Elongation Factor P and a Designed Minibinder: Questions and Predictions

The target is elongation factor P from Alphaproteobacteria, and the sequence shown may be one domain of it.

Target sequence: MTHKTALLAACGLALFGAQAAHADDARDRIGTLPQGRYECGLPGDATGRAWVVDPAYNFTISSASRYISAEGKGTYLMTGRDVIFTRGPMKNMRMRRHASGLLQQVNAEGELGRLRCHRVGD

Starting binder sequence: MNSLERIEEMKISLDEYRDLIRRLRAYLRATRATYTRLSYIDYDPDDDSYFIIFYYIFYDPETGDYYYLQAVYDSDDDDDYVEVHLYRLRSRSQ

Computed backbone of the complex, before any changes:
């Protein structure tokens, strides 16, 4: 018996207890971001552009709690409106999810930051 | 304002993960804690790779807080280990 086979069997036991997250009860829910590409940027400068993309923060959501960026892949945890990237190049970044696929960076103190990400087409 | 606080991060073997979950379940039963379990599995047959996430979401009546356990197995990164992340939901009033 291989370790991979035993690992998958043990991990598979949790599948029987899956429960869906509820929108109205954020504390007991885990959700996923809508699939698609997210572009991240900062508010425009004083000279007139409303939005300045920072490609280093761009990412794509394809399935489950996974993301892919130019620098690698990872995972995130989303509960209610709060998102924490848990693994990969964006690890420890925090976002607040606003309606309609808009995310805003949250700093370590819990304050809203300048960086915003929004879902774009495929 | 609520914020998630990272309590623990560990990279453990499958056997250690089984022991952790066994102890967690025993604790949740003994304290009659409310909890939810959720999992996602993604298998790529082209390269025989697995990606698995398990969640335990529970309210601990002893502390009065919600906790979020995320366990990740990714065969592409390290096929012998599970990476476990534990967070606590902090309220300003706590």
């Amino acid at each position: 018996m291989t370790h991979k086979t035993a690992l998958l069997a043990a991990c598979g036991l949790a599948l029987f207890g899956a429960q869906a997250a509820h929108a109205d009860d954020a504390r007991d829910r885990i959700g996923t971001l809508p699939q698609g590409r997210y572009e991240c940027g900062l508010p425009g400068d004083a000279t007139g552009r409303a939005w300045v993309v920072d490609p280093a923060y761009n990412f794509t959501i394809s399935s489950a709690s996974r993301y892919i960026s130019a620098e690698g892949k990872g995972t995130y945890l989303m509960t209610g409106r709060d998102v924490i990237f848990t693994r990969g190049p964006m690890k420890n970044m925090r976002m607040r999810r606003h309606a309609s696929g808009l995310l805003q960076q949250v700093n370590a103190e819990g304050e809203l930051g300048r960086l915003r990400c929004h879902r774009v087409g495929d | 304002m609520n914020s998630l606080e990272r309590i623990e991060e560990m990279k453990i073997s499958l056997d250690e993960y089984r022991d952790l979950i066994r102890r967690l379940r025993a604790y949740l039963r003994a304290t009659r804690a409310t909890y939810t379990r959720l999992s996602y599995i993604d298998y790529d047959p082209d390269d025989d790779s697995y990606f698995i996430i398990f969640y335990y979401i529970f309210y601990d009546p002893e502390t009065g807080d919600y906790y979020y356990l995320q366990a990740v197995y990714d065969s592409d990164d390290d096929d012998d280990y599970v990476e476990v992340h534990l967070y606590r939901l902090r309220s300003r009033s706590q």

Every structure and every outcome here is computed; none comes from a laboratory assay.

How does Y55I/Y68T/Q70H alter the way the binder recognises the target? The starting design is the baseline. In it, Tyr55 on strand 3 packs on the target's Ile30 and Leu77 and hydrogen-bonds to Ser65. On strand 4, Tyr68 packs on the target's Arg27, Ile30, Leu77 and Thr79 and hydrogen-bonds to the Arg27 backbone, while Gln70 hydrogen-bonds to Thr86 and the Tyr76 backbone.

Prediction: Recognition worsens greatly, and the baseline stands. The pose shifts. Ile55 keeps only Ile30, Thr68 has little more than a graze of Leu77, and His70 packs on Leu77 and Thr86 without the hydrogen bonds. The likely reason is the joint loss of aromatic surface and polar contacts, though the three changes can't be separated.

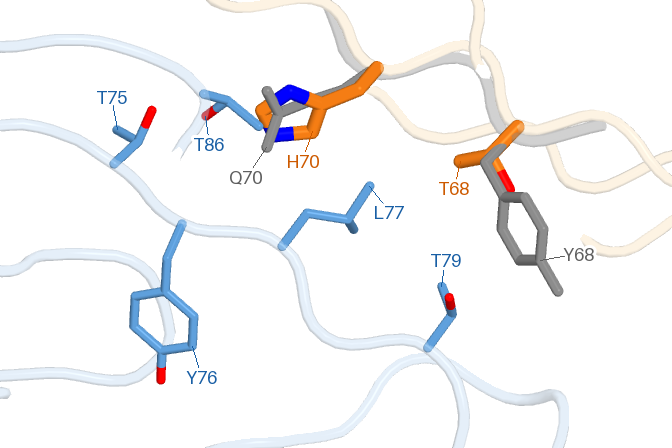
Close-up of Y68T and Q70H, with the old side chains in gray, the new ones in orange and target residues including Leu77, Thr79 and Thr86 in blue. Dashes in these pictures mark polar contacts in a single prediction; the description keeps to bonds found in a majority of the models.

Is binding lost with Y35F? Tyr35 sits on strand 2 and has no steady contact with the target.

Prediction: No, binding improves, and Phe35 joins the baseline. Phe35 doesn't touch the target either. The pose shifts, and the binder's Leu4 now packs on the target's Asp82. The change removes one hydroxyl group, but the contacts don't explain why that should help.

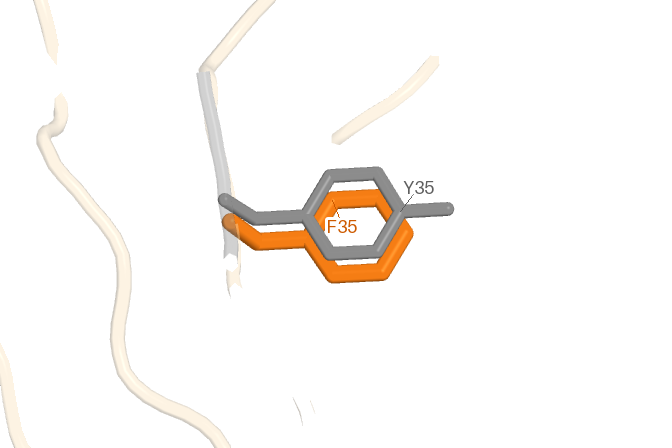
Close-up of Y35F, where no target residue is near enough to be drawn.

Comment on whether T34P favours or disfavours binding to the target. Thr34 lies in the loop just before strand 2 and makes no steady contact.

Prediction: It disfavours binding, and the baseline stands. Pro34 also touches nothing, but the pose shifts. Met1, Leu4 and Ile57 lose contacts with the target's Gly110, Asp82 and Arg29, while Asp74 gains a salt bridge with Lys73. Proline is rigid, so it may disturb the binder's own shape here.

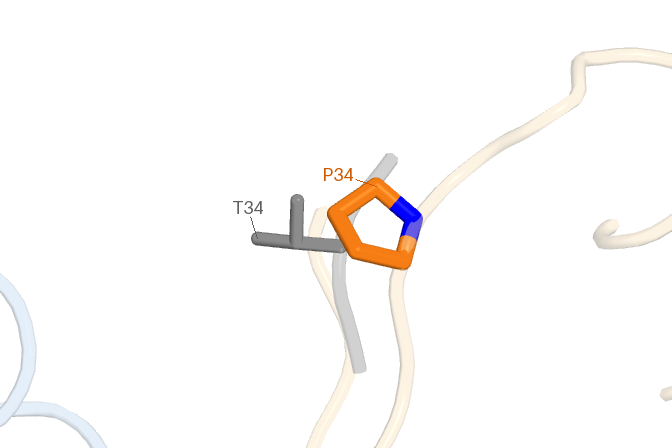
Close-up of T34P, where no target residue is near enough to be drawn.

How does D47E/Q70N/V82T alter the way the binder recognises the target? Asp47, in a loop, forms a salt bridge with the target's Lys73. Gln70 holds Thr86 and the Tyr76 backbone, as before. Val82 on strand 5 has no steady contact.

Prediction: Recognition worsens greatly, and the baseline stands. Glu47 loses Lys73, Asn70 hydrogen-bonds to Arg87 instead of its old partners, and Thr82 touches nothing. The pose also shifts. Asparagine's shorter side chain may not reach what glutamine reaches, but this trial doesn't isolate position 70.

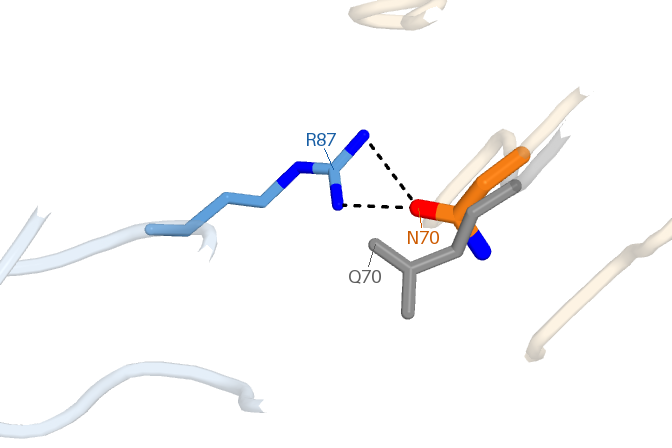
Close-up of Q70N beside the target's Arg87.

Is binding lost with S3Q/F51Y/D77E? Ser3 on strand 1 has no steady contact. Phe51 on strand 3 packs on the target's Arg66 and Thr75, and Asp77, in a loop, forms a salt bridge with Arg87.

Prediction: No, it's preserved at about the same level, and the baseline stands. Gln3 gains hydrogen bonds to the backbone of the target's Ala108 and Gly110, but Met1 loses Gly110 and Leu4 loses Leu77. Tyr51 and Glu77 keep the old contacts. An aromatic ring and an acid each remain in place, which fits the small effect.

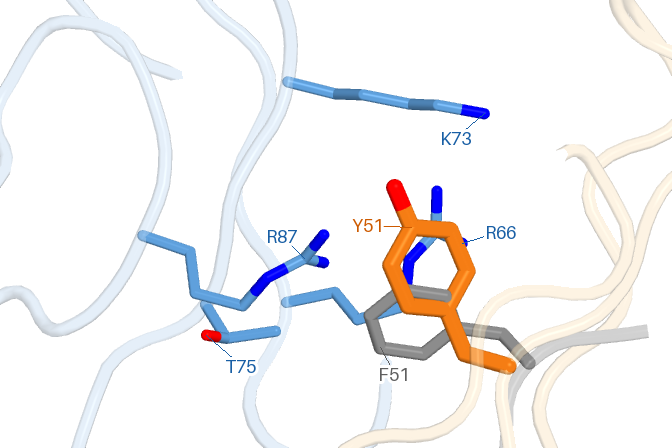
Close-up of F51Y with the target's Arg66, Lys73, Thr75 and Arg87.

Comment on whether R92A favours or disfavours binding to the target. Arg92 is near the end of strand 5 and has no steady contact in this baseline.

Prediction: It does neither, and the baseline stands. Ala92 is also free of the target. The pose shifts, and the binder's Arg6 no longer sits close to the like-charged Lys91. With no contact to lose at position 92, a small effect is unsurprising.

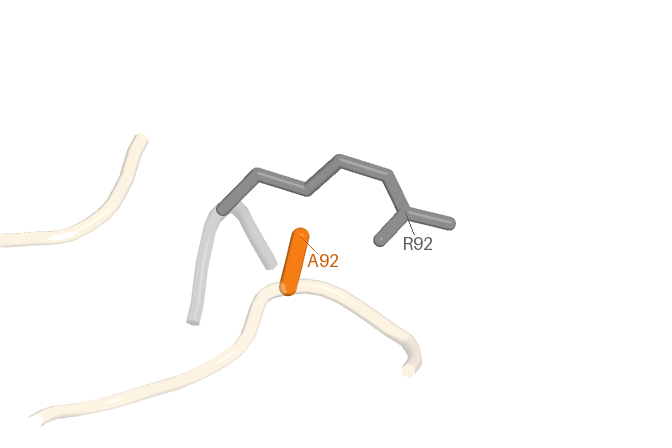
Close-up of R92A, where no target residue is near enough to be drawn.

How does S3D/I57S/H85D alter the way the binder recognises the target? Ser3 has no steady contact. Ile57 on strand 3 packs on the target's Asp28, Arg29 and Ile30, and His85 on strand 5 packs on Thr86 and Arg87.

Prediction: Recognition is about unchanged, and the baseline stands. Asp3 touches nothing, Ser57 only brushes Ile30, and Asp85 only brushes Thr86. Leu4 and Tyr66 also lose packing as the pose shifts. The one clear gain is a salt bridge from Asp74 to Lys73, which might offset some of this, but the contacts don't account for the result.

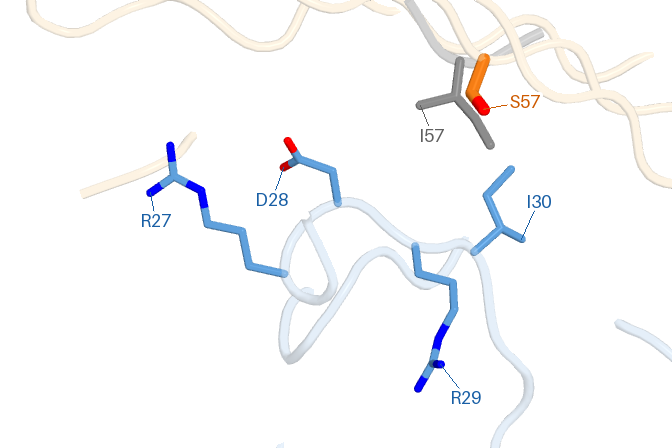
Close-up of I57S with the target's Arg27, Asp28, Arg29 and Ile30.

Is binding lost with S3N/D42R/S75Y? Ser3 has no steady contact. Asp42 on strand 2 hydrogen-bonds to the target's Ser63 and forms a salt bridge with Arg66. Ser75, in a loop, only grazes Lys4.

Prediction: Yes, binding declines greatly, and the baseline stands. The complex can't be modelled with confidence, so there are no new contacts to read. Arg42 would put a positive charge where an acid had paired with Arg66, and repulsion is a plausible cause, though the other two changes may contribute.

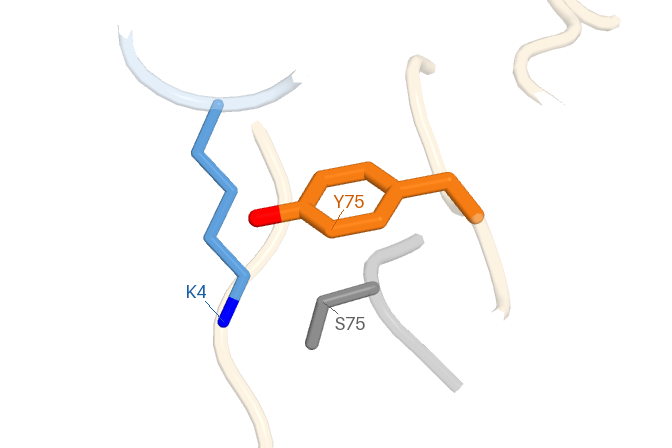
Close-up of S75Y laid onto the earlier design's pose, with the target's Lys4.

Comment on whether R6E/I53A/H85D favours or disfavours binding to the target. Arg6 on strand 1 hydrogen-bonds to the target's Asn92 but lies close to the like-charged Lys91. Ile53 on strand 3 packs on Ser65, and His85 packs on Thr86 and Arg87.

Prediction: It strongly disfavours binding, and the baseline stands. Glu6 pairs with Lys91 and Asp85 with Arg87, yet Ala53 hardly reaches Ser65. The pose shifts, and Leu4 loses Thr79 and Asp82. The new salt bridges apparently don't repay the lost packing, but the three changes remain tangled.

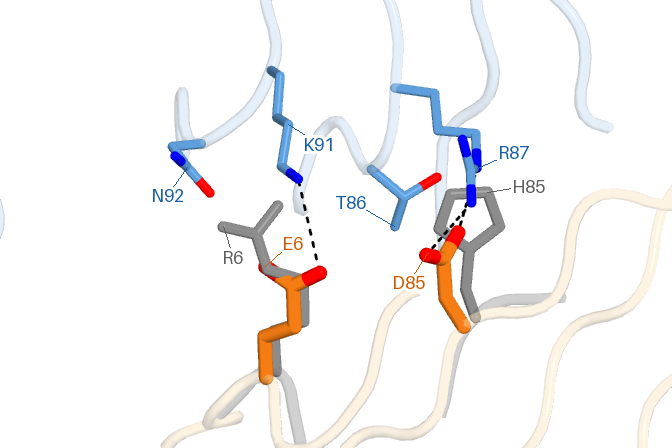
Close-up of R6E and H85D with the target's Thr86, Arg87, Lys91 and Asn92.

How does T36S/R37Y/F51E alter the way the binder recognises the target? On strand 2, Thr36 and Arg37 only graze the target's Asp28 and Leu13. Phe51 packs on Arg66 and Thr75.

Prediction: Recognition worsens, and the baseline stands. Ser36 is no closer than before, Tyr37 packs on Leu13, and Glu51 forms salt bridges with Arg66 and Arg87. However, the pose shifts and Asp42 loses its own salt bridge with Arg66. Glu51 may be competing for a charge that was already satisfied.

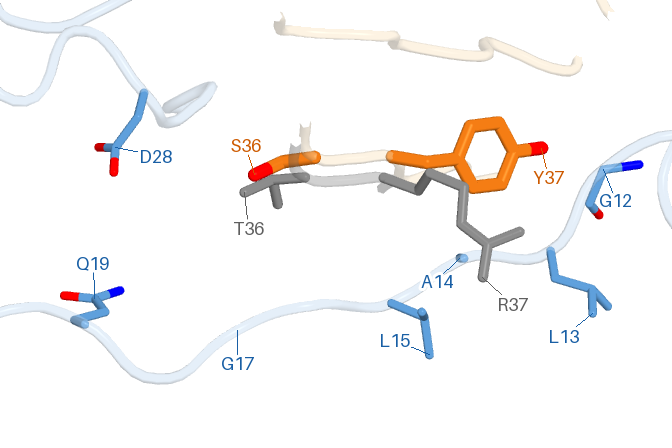
Close-up of T36S and R37Y with target residues including Leu13, Leu15 and Asp28.

Is binding lost with R37V? Arg37 only grazes the target's Leu13.

Prediction: Yes, binding declines, and the baseline stands. Val37 packs on the target's Leu15, but the pose shifts: Met1 loses Gly110, and Leu4 loses Thr79 and Asp82. Asp74 gains a salt bridge with Lys73. The local contact looks no poorer, so the contacts at position 37 don't explain the decline.

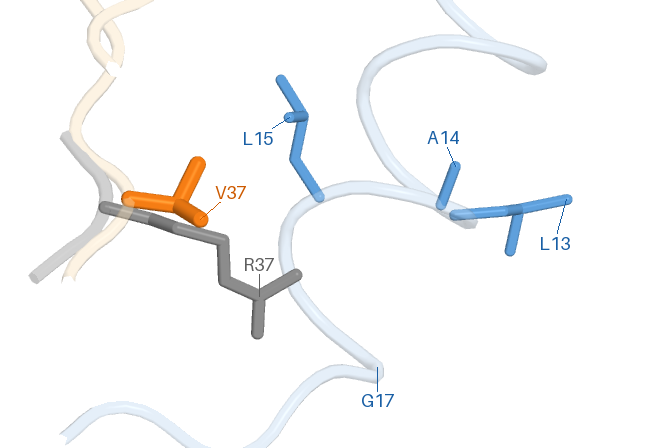
Close-up of R37V with the target's Leu13, Ala14, Leu15 and Gly17.

Comment on whether L38K/Y40E/I52L favours or disfavours binding to the target. On strand 2, Leu38 packs on the target's Ile30 and Tyr40 on Ala64. On strand 3, Ile52 packs on Leu8.

Prediction: It favours binding, and all three changes join the baseline. Lys38 still packs on Ile30 and adds a hydrogen bond to its backbone. Glu40 packs on Ala64 and Ser65 and hydrogen-bonds to Ser65, side chain and backbone alike. Leu52 loses Leu8. Polar side chains seem to suit this exposed backbone, though the gain belongs to the set.

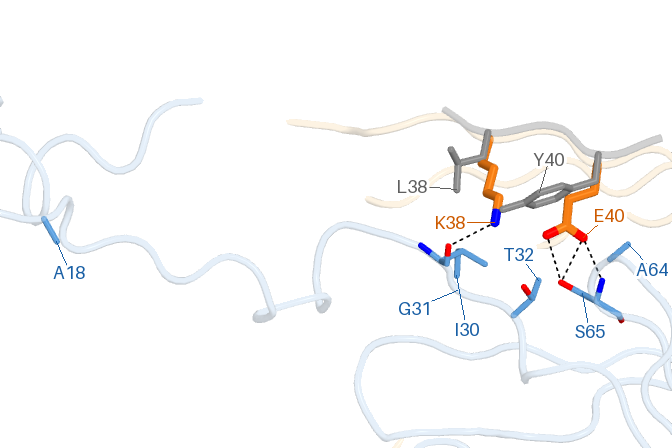
Close-up of L38K and Y40E with target residues including Ile30, Ala64 and Ser65.

How does Y17F alter the way the binder recognises the target? Tyr17 is on the binder's helix and has no steady contact.

Prediction: Recognition is about unchanged, and the baseline stands. Phe17 stays clear of the target, and Ile57 regains packing on Arg29. Losing a hydroxyl group away from the interface plausibly matters little.

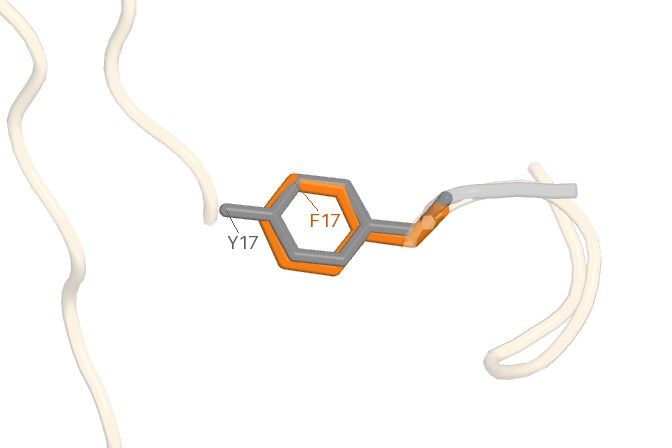
Close-up of Y17F, where no target residue is near enough to be drawn.

Is binding lost with L4N/E40Q/Y66N? Leu4 on strand 1 packs on the target's Thr79, Asp82 and Ile84, while its backbone hydrogen-bonds to Arg94. Glu40 holds Ser65, and Tyr66 on strand 4 packs on Arg27 and Asp28.

Prediction: Yes, binding declines greatly, and the baseline stands. Asn4 keeps the backbone bond and hydrogen-bonds to Thr79, but its packing is gone. Gln40 keeps its hydrogen bonds, and Asn66 touches nothing. The pose shifts, and Tyr68 loses the Arg27 backbone. Two small polar side chains replacing larger nonpolar surfaces probably weaken the interface.

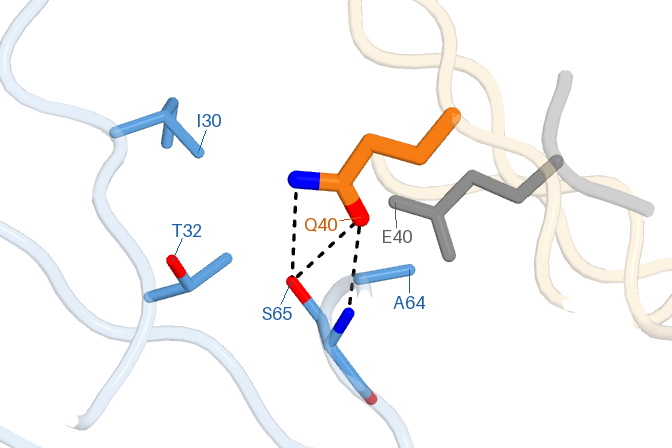
Close-up of E40Q with the target's Ile30, Thr32, Ala64 and Ser65.

Comment on whether K38R/I57L/Y68F favours or disfavours binding to the target. Lys38 packs on the target's Ile30 and hydrogen-bonds to its backbone. Ile57 packs on Asp28 and Ile30. Tyr68 hydrogen-bonds to Thr79 and the Arg27 backbone, and packs on both residues.

Prediction: It disfavours binding, and the baseline stands. Arg38 keeps both contacts, and Leu57 trades Ile30 for Arg29. Phe68 packs on Ile30 and Thr79 but has no hydrogen bonds. The missing hydroxyl is a likely contributor, not an isolated cause.

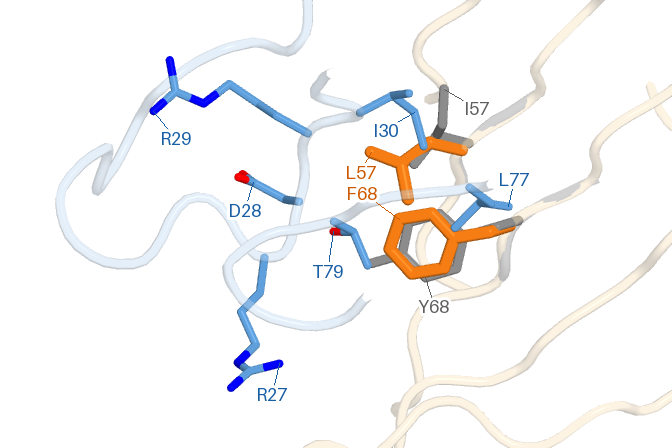
Close-up of I57L and Y68F with target residues including Arg27, Ile30, Leu77 and Thr79.

How does S3Y/F51L/I53M alter the way the binder recognises the target? Ser3 has no steady contact, Phe51 packs on the target's Arg66 and Thr75, and Ile53 packs on Ser65.

Prediction: Recognition improves, and all three changes join the baseline. Tyr3 packs on Arg94 and Gly110, and Met53 reaches Thr75 as well as Ser65, while Leu51 keeps only Arg66. Met1 gains Val106 and Leu112. Larger side chains at positions 3 and 53 may cover more of the target, but no single change can claim the gain.

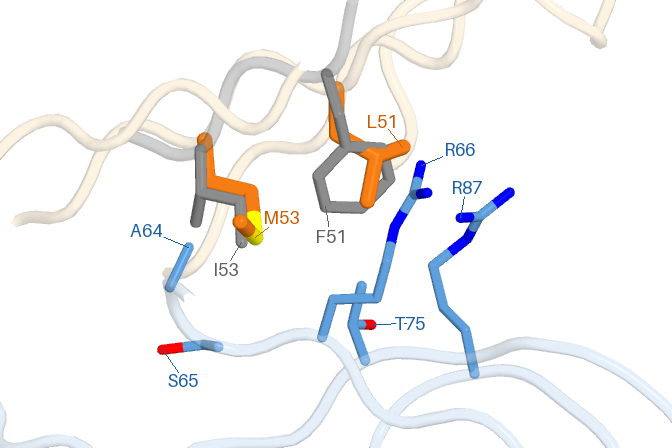
Close-up of F51L and I53M with target residues including Ser65, Arg66 and Thr75.

Is binding lost with D42Q? Asp42 hydrogen-bonds to the target's Ser63, packs on Ala64 and Arg66, and forms a salt bridge with Arg66.

Prediction: Yes, binding declines, and the baseline stands. Gln42 hydrogen-bonds to Ser62 and Ser63 and still packs on Arg66, but it carries no charge, so the salt bridge is gone. The pose shifts, and Met1 loses Val106 and Leu112. As the only change, this points to the negative charge as the likely asset.

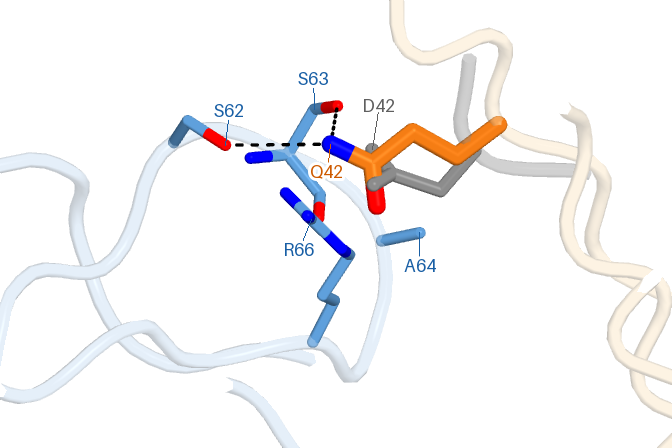
Close-up of D42Q with the target's Ser62, Ser63, Ala64 and Arg66.

Comment on whether N2R/T36S/R92S favours or disfavours binding to the target. Asn2 on strand 1 grazes the target's Asp82 and Arg96. Thr36 hydrogen-bonds to the Asp28 backbone. Arg92 now forms a salt bridge with Glu111, packs on Gly110 and hydrogen-bonds to the Glu109 backbone.

Prediction: It does neither, and the baseline stands. Arg2 packs on Arg27 despite their like charges, Ser36 keeps its hydrogen bond, and Ser92 barely meets Glu109 and Gly110. The lost salt bridge might be expected to cost something, and the contacts don't show what makes up for it.

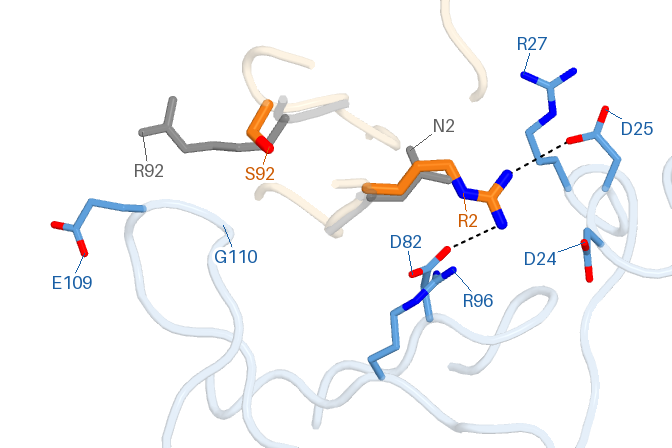
Close-up of N2R and R92S with target residues including Arg27, Asp82, Glu109 and Gly110.

How does N2Y/D44E/D77E alter the way the binder recognises the target? Asn2 grazes the target's Asp82 and Arg96. Asp44 on strand 2 forms a salt bridge with Lys73, and Asp77 forms one with Arg87.

Prediction: Recognition worsens, and the baseline stands. Tyr2 gains nothing firm, Glu44 loses Lys73, and Glu77 keeps Arg87. The pose shifts, and Met1 and Tyr3 lose packing on Val106, Leu112 and Arg94. The longer acid at position 44 may fit less well, but the changes aren't separated.

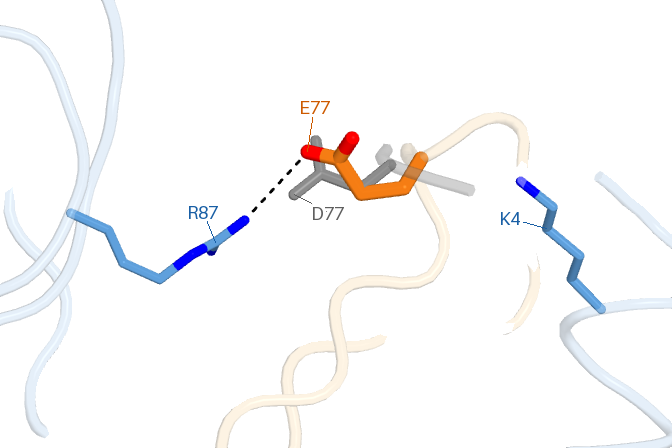
Close-up of D77E with the target's Lys4 and Arg87.

The overall best is therefore the baseline set by S3Y/F51L/I53M, which also carries Y35F and L38K/Y40E/I52L. It is predicted to be far better than the starting design, and its interface is modelled with confidence.

Final binder sequence: MNYLERIEEMKISLDEYRDLIRRLRAYLRATRATFTRKSEIDYDPDDDSYLLMFYYIFYDPETGDYYYLQAVYDSDDDDDYVEVHLYRLRSRSQ

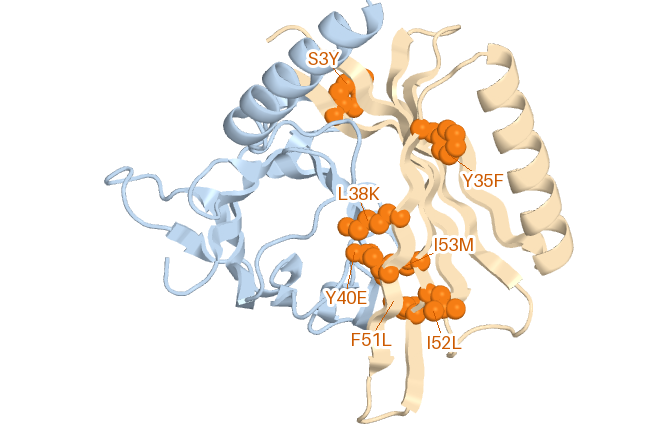
The whole final complex, with the target in pale blue, the binder in pale orange and the side chains that differ from the start as orange spheres.

What does this target want from a binder? The predictions favour acids facing its basic patch. Asp42 has the clearest support, because D42Q alone lowers predicted binding; it pairs with the target's Arg66. Asp44 and Asp47 pair with Lys73, and lengthening either to glutamate loses that contact in a weaker set. Position 77 is less strict about contact, since glutamate keeps Arg87. More acid isn't automatically better: F51E and R6E both form salt bridges within weaker sets.

Next to the patch, the predictions favour Lys38 and Glu40, which hydrogen-bond around Ile30 and Ser65. On strand 4, they favour keeping Tyr68 and Gln70, whose tested replacements all lose hydrogen bonds in weaker sets. Nonpolar Leu4 and aromatic Tyr66 also look worth keeping, though they were changed only together. Tyr3 and Met53 arrive with a predicted gain, but share it with Leu51.

Some positions act without touching the target. Phe35 is favoured on its own, while T34P and R37V are each disfavoured alone. Position 92 looks tolerant, as alanine alone and serine in a set both leave the prediction about level. The predictions therefore advise against removing the acid at 42, trimming large side chains at several contact positions at once, or putting a rigid proline at 34.